Reading a minibinder's interface with a Pseudomonas DUF3509 protein

The target is a DUF3509 domain-containing protein from Pseudomonas, possibly one domain of it: MSTPLSLDAAEKLVVRAFVPLGCVTSANPDGKSFGFSVLNAQGEQVFALAEVTSAQYGNPMALKCLIEEARQEVIQKGETLNAWEMPFITDPDALPPPAVN

The starting design is a 94-residue minibinder: HSEDELEEFEFNLNNAEELMEMLEKLMESLKGKGEDVDELRKFVRFLLDFVKKAEKKGAKGPKIRVSFPKKNPRRFRILRRYLRMIYDILQRRQ

The site centers on target strands that include G22 to A27 and G35 to L39. Around them lie a helix bearing D8, E11, V15 and R16, and loops bearing P20, P29 and A41 to Q45. Every structure and every change in binding here is computed, not measured. Each trial mutates the baseline, meaning the best design up to that point.

Q: Is F43I likely to be harmful to binding?

A: Yes, it is predicted to be harmful. F43, in the binder's second helix, rests against target L39. Isoleucine is also hydrophobic, but its shorter reach may leave that leucine poorly covered. This is only an inference, since the variant has no reliable pose.

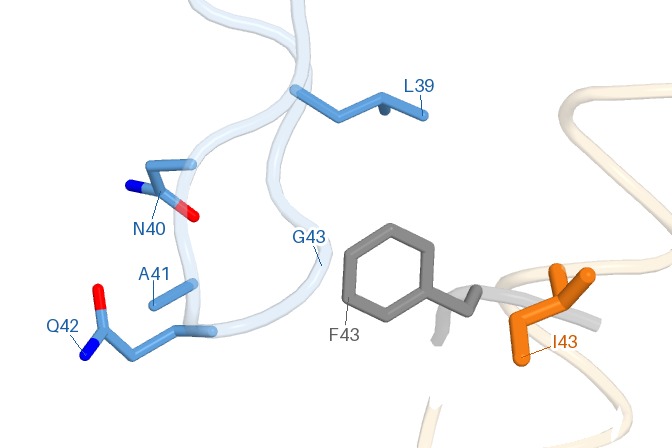
F43I laid onto the earlier design's pose near target L39 to G43, with the old side chain gray, the new one orange and target residues blue. Only one of the repeated predictions is pictured each time, with dashes for its possible hydrogen bonds; only those that persist from model to model count as bonds in the text.

Q: What's the predicted binding outcome of S67V?

A: A reduction. S67, in the binder's second strand, touches target V15 and pairs backbone to backbone with target C23. Valine usually suits strands, but its extra bulk could crowd this junction. The model cannot place the variant with confidence.

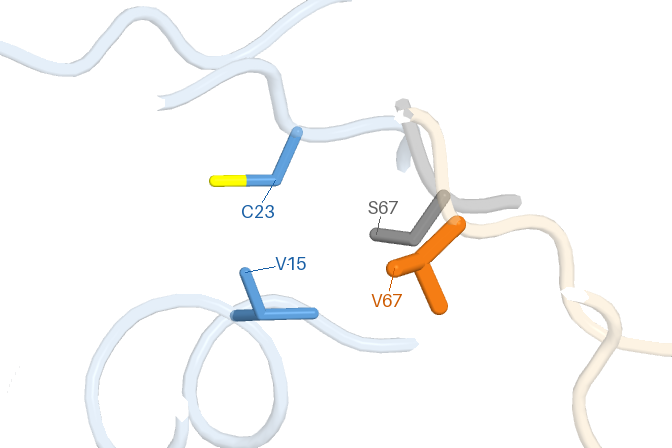
S67V laid onto the earlier design's pose, with target V15 and C23.

Q: Is A59L an expected upgrade over the baseline?

A: No, it's a sideways move. Binder loop residue A59 lies against target P29. Leucine offers the proline more nonpolar surface, yet no benefit emerges and the variant's pose is uncertain. Alanine stays.

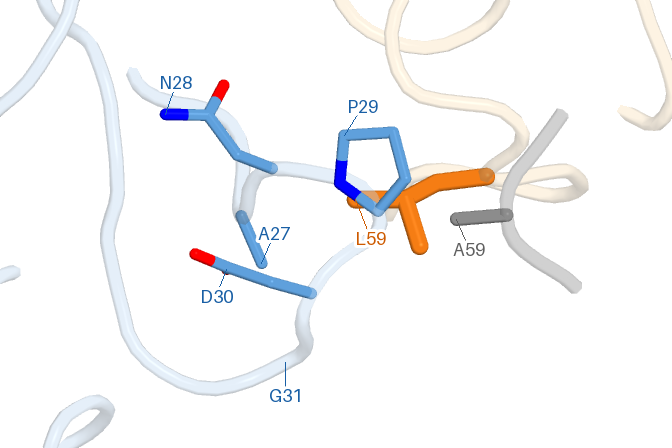
A59L laid onto the earlier design's pose, beside target A27 to G31.

Q: How would you describe the predicted impact of E5M?

A: Negative, most likely. E5, in a loop near the binder's N-terminus, only grazes V100 and N101 at the target's tail. Methionine removes the charge and yields no dependable pose. Such faint contacts do not explain the decline.

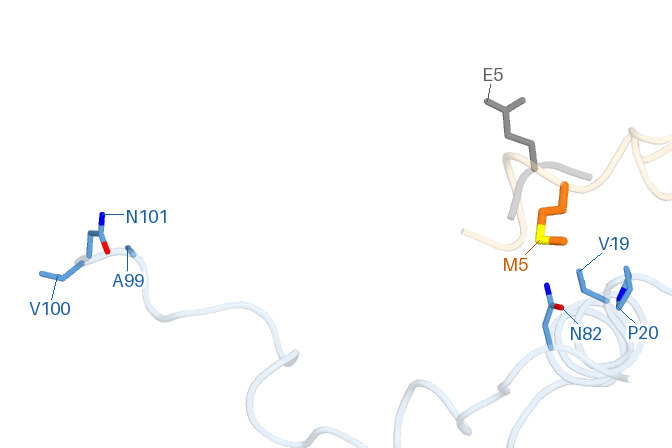
E5M with nearby target residues, including V19, P20, V100 and N101.

Q: Is the F46I variant worth synthesizing if my goal is tighter binding?

A: Yes, the predicted gain is large. In the binder's second helix, F46 contacts target V24, S37, L39 and Q45. The smaller I46 keeps only L39 and Q45, while binder I64 newly meets target S26. Perhaps the ring holds the surfaces apart, and a compact hydrophobic side chain lets them settle together. F46I enters the baseline.

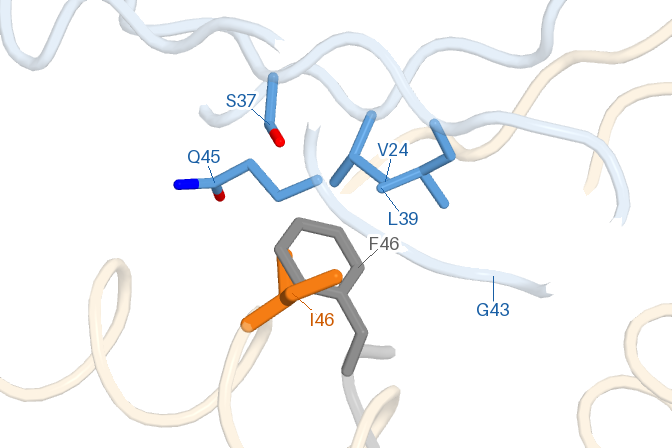
F46I among target V24, S37, L39, G43 and Q45.

Q: Is L47D likely to be harmful to binding?

A: Yes, and the predicted loss is large. Binder L47, in the same helix, just brushes target V24, and the aspartate variant has no trustworthy pose. A charge is costly in nonpolar surroundings, and aspartate favors helices less than leucine does, so the binder's own fold may suffer.

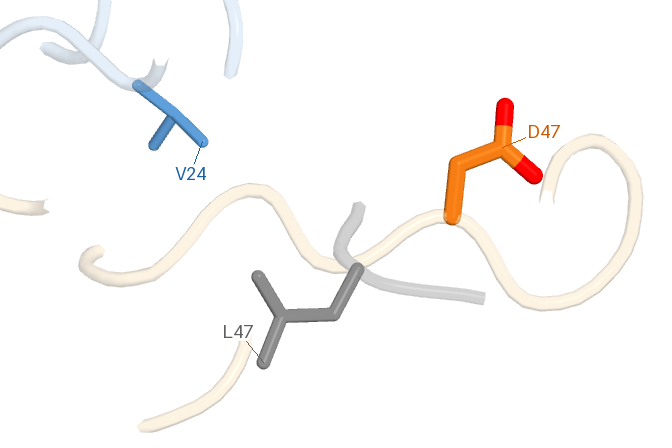
L47D laid onto the earlier design's pose, near target V24.

Q: What's the predicted binding outcome of L79M?

A: A reduction. L79, in the binder's third helix, makes glancing contact with target L39, whereas methionine lies against target G43. The longer, more flexible chain reaches a different partner but may fill the local space less well.

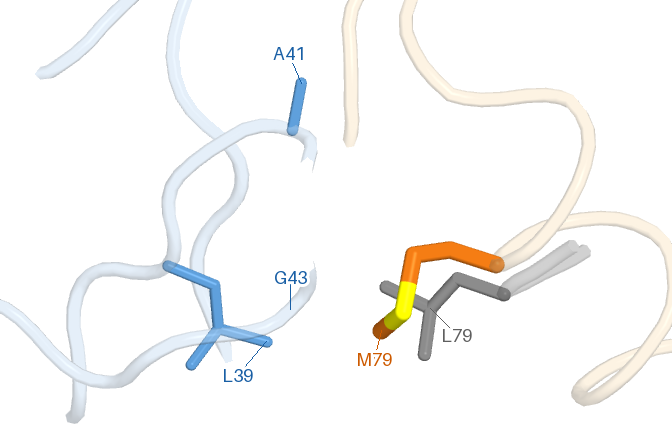
L79M beside target L39, A41 and G43.

Q: Is L6G an expected upgrade over the baseline?

A: No, it's a large downgrade. L6, in the binder's first strand, leans on target R16, whose long side chain offers nonpolar surface below its charged tip. Glycine has no side chain to cover it and also loosens the backbone. Either effect could matter, though the variant's placement is unresolved.

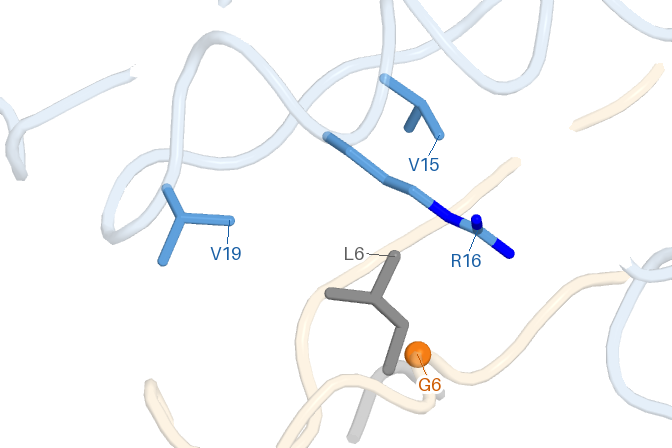
L6G near target V15, R16 and V19.

Q: How would you describe the predicted impact of F68Y?

A: Strongly negative. In the binder's second strand, either ring merely skims target G22. The losses come elsewhere: binder K42 gives up its salt bridge to target E44, and binder R75 and F76 lose their packing against target P20 and G22, respectively. The added hydroxyl may fit poorly and displace neighboring parts of the binder.

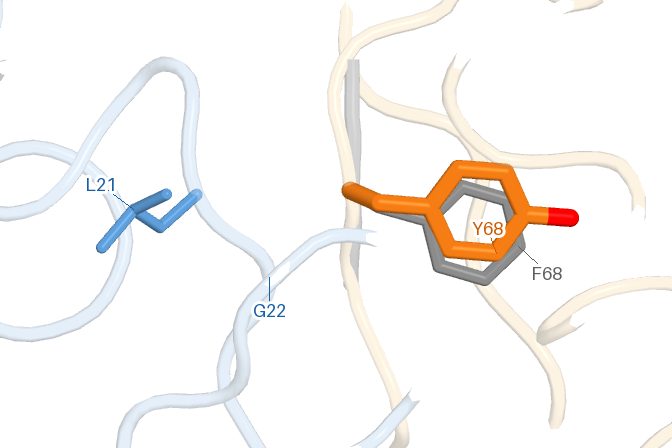
F68Y next to target L21 and G22.

Q: Is the K60Y variant worth synthesizing for tighter binding?

A: Probably not, as predicted binding looks unchanged. At this binder loop position, lysine and tyrosine both make only marginal contact with target P29, so the ring finds little to cover. Binder R75 loses its packing with target P20 at no evident cost. Lysine stays.

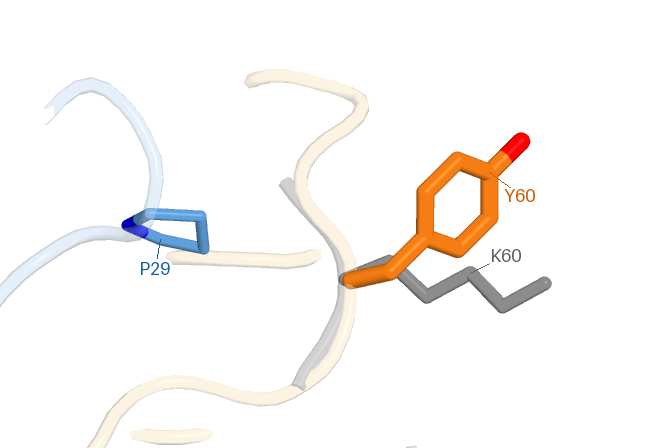
K60Y near target P29.

Q: Is V66E likely to be harmful to binding?

A: Yes, severely so in the prediction. Binder V66 sits against target V24, between R65 and S67, the binder residues that pair with the target's strand. Glutamate would push a charge into this hydrophobic contact with no obvious partner. That is a plausible cause, although no convincing pose emerges.

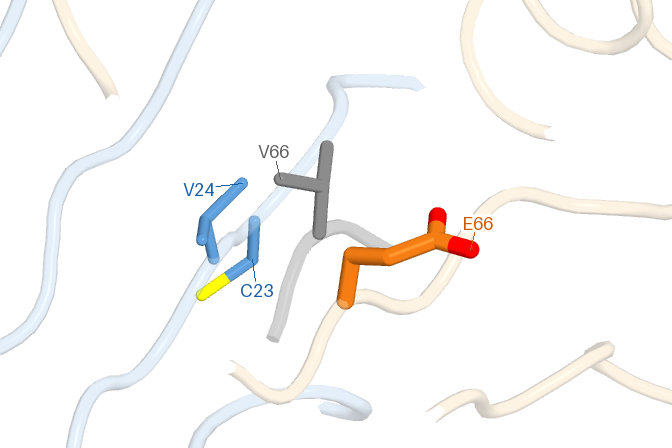
V66E beside target C23 and V24.

Q: What's the predicted binding outcome of E3D?

A: An improvement. The mutation shortens an acidic side chain in the binder's N-terminal loop, and neither version holds a steady target contact. Elsewhere, binder K57 gains packing with target N28 while binder A59 leaves target P29. These shifts do not clearly explain the gain. E3D joins F46I in the baseline.

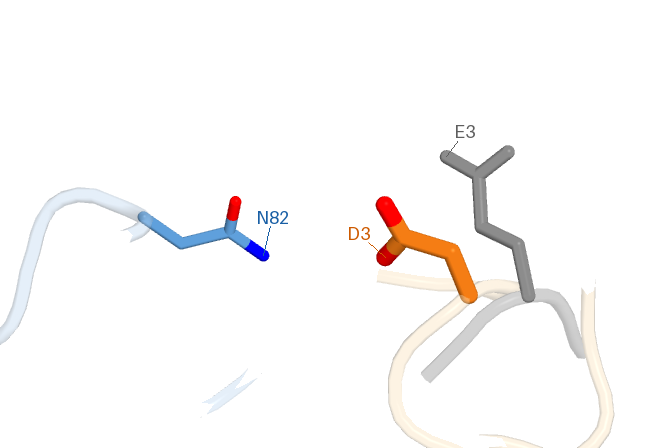
E3D with target N82.

Q: Is E5G an expected upgrade over the baseline?

A: No, it's a large downgrade. Binder E5 now lightly touches target R16, while glycine makes no lasting contact. Its neighbors also let go of R16: D4 loses a backbone hydrogen bond and L6 its packing. Binder F50 loses target S37, and new contacts from binder A59 to target P29 and binder F76 to target N40 do not compensate. Since methionine also fares worse here, glutamate may help position this segment, with glycine's flexibility an added cost.

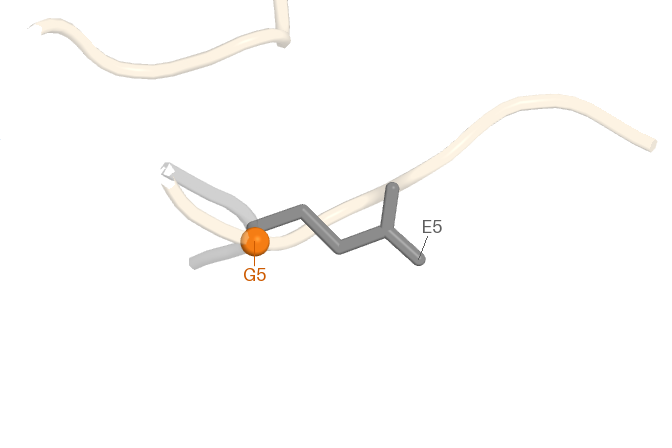
E5G, with no target residue close enough to be drawn.

Q: How would you describe the predicted impact of E39W?

A: Negligible, most likely. E39, in the binder's second helix, scarcely reaches target Q42. Tryptophan hydrogen bonds to that residue's backbone and lies against target G43, but binder R75 loses its hydrogen bond to the backbone of target P20. The gains and loss may cancel, and glutamate stays.

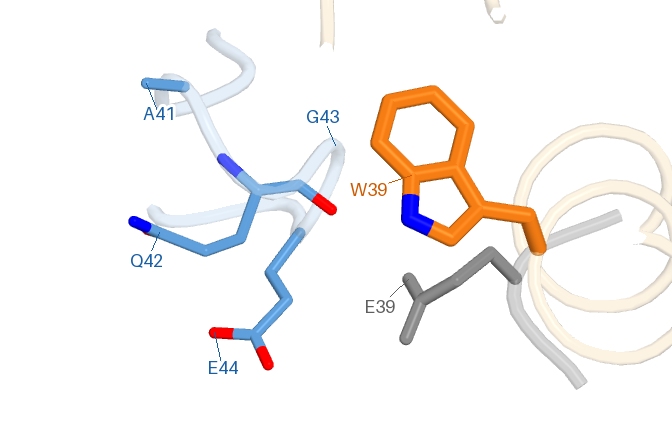
E39W alongside target A41 to E44.

Q: Is the P69Y variant worth synthesizing for tighter binding?

A: No, it is predicted to bind much worse. P69, in the binder's second strand, nestles against target P20. Tyrosine reaches target R16 and V19 instead, while binder D4 and L6 lose their hold on R16 and binder K57 loses target N28. The large ring appears to compete with the binder's own N-terminal segment for space.

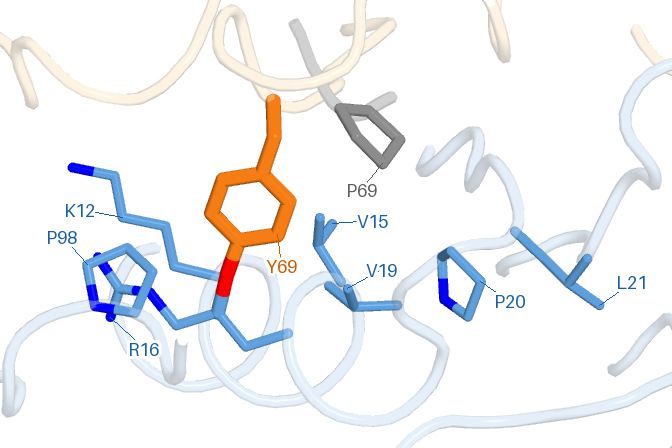
P69Y among target residues including R16, V19 and P20.

Q: Is L6I likely to be harmful to binding?

A: Yes, it is predicted to be harmful. Isoleucine contacts target V15 in place of leucine's partner, R16. Binder K63 trades its backbone pairing with target A27 for a backbone hydrogen bond to target S26. Binder I46 and A59 regain target L39 and P29, respectively, while binder A54 and K57 lose target P29 and N28. Together with the glycine result, this suggests that position 6 needs leucine's shape as well as its hydrophobicity.

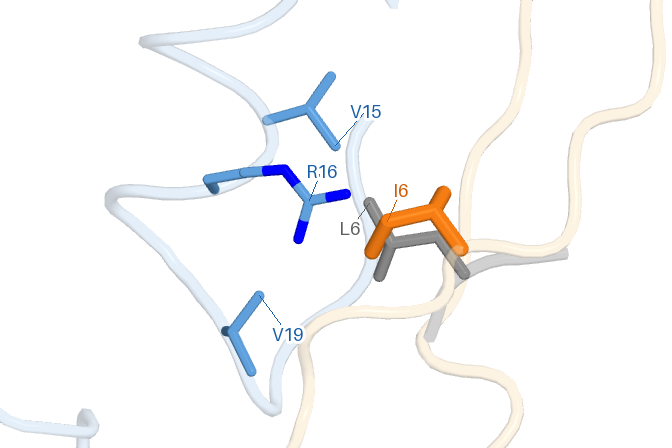
L6I near target V15, R16 and V19.

Q: What's the predicted binding outcome of F50I?

A: A reduction. F50, in the binder's second helix, spans target V24, S26, G35, F36 and S37, and isoleucine retains only S26. Binder K42 gains packing with target G43 and E44, and binder I46 with target V24. However, binder A54 loses target P29, and binder K57 loses both target N28 and its salt bridge to target E51. The swap that helps a turn away at position 46 hurts here, probably because this broad patch needs a flat ring.

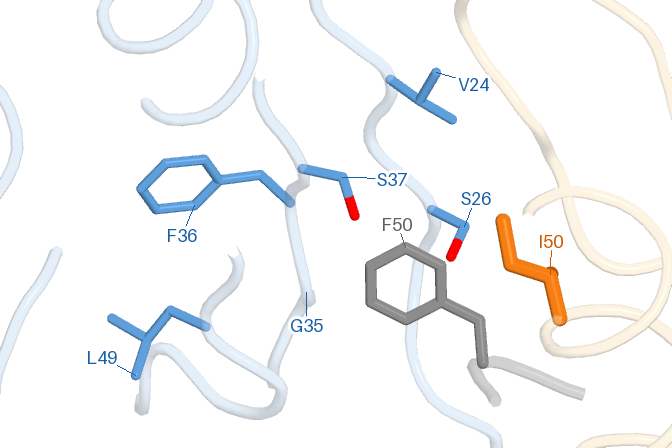
F50I over target V24, S26, G35, F36, S37 and L49.

The best design overall is E3D/F46I, which has a confidently modelled interface and is predicted to bind far better than the start: HSDDELEEFEFNLNNAEELMEMLEKLMESLKGKGEDVDELRKFVRILLDFVKKAEKKGAKGPKIRVSFPKKNPRRFRILRRYLRMIYDILQRRQ

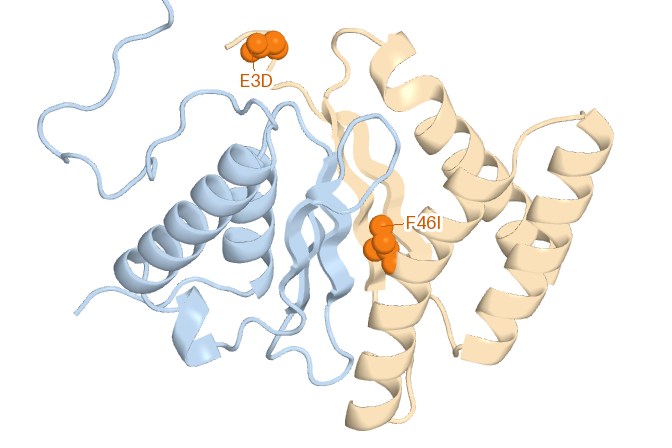
The whole final complex, with the target pale blue, the binder pale orange and the side chains that differ from the start as orange spheres.

So what does this target want? The predictions favor a binder strand that extends the target's sheet, with K63, R65 and S67 pairing through their backbones with target A27, T25 and C23. Binder R65 adds salt bridges to target D8 and E11, though its side chain is untested. Along this strand, the favored residues are hydrophobic valine at 66, small serine at 67, phenylalanine at 68 and compact proline at 69.

On the binder's second helix, the predictions favor rings at 43 and 50, against target L39 and the patch around V24 and S37, with the smaller isoleucine at 46 and leucine at 47. In the final model, binder K57 pairs with target E51, while binder R75 and F76 cover target P20 to G22 and A41, with leucine preferred over methionine at nearby position 79. Binder D4 and L6 hold target R16, with glutamate favored at 5 and, for unclear reasons, aspartate at 3.

The predictions argue against acidic residues at binder positions 47 and 66, glycine at 5 or 6, and added bulk at 67 to 69. Larger side chains at 39, 59 and 60 bring no expected gain, even where they add contacts.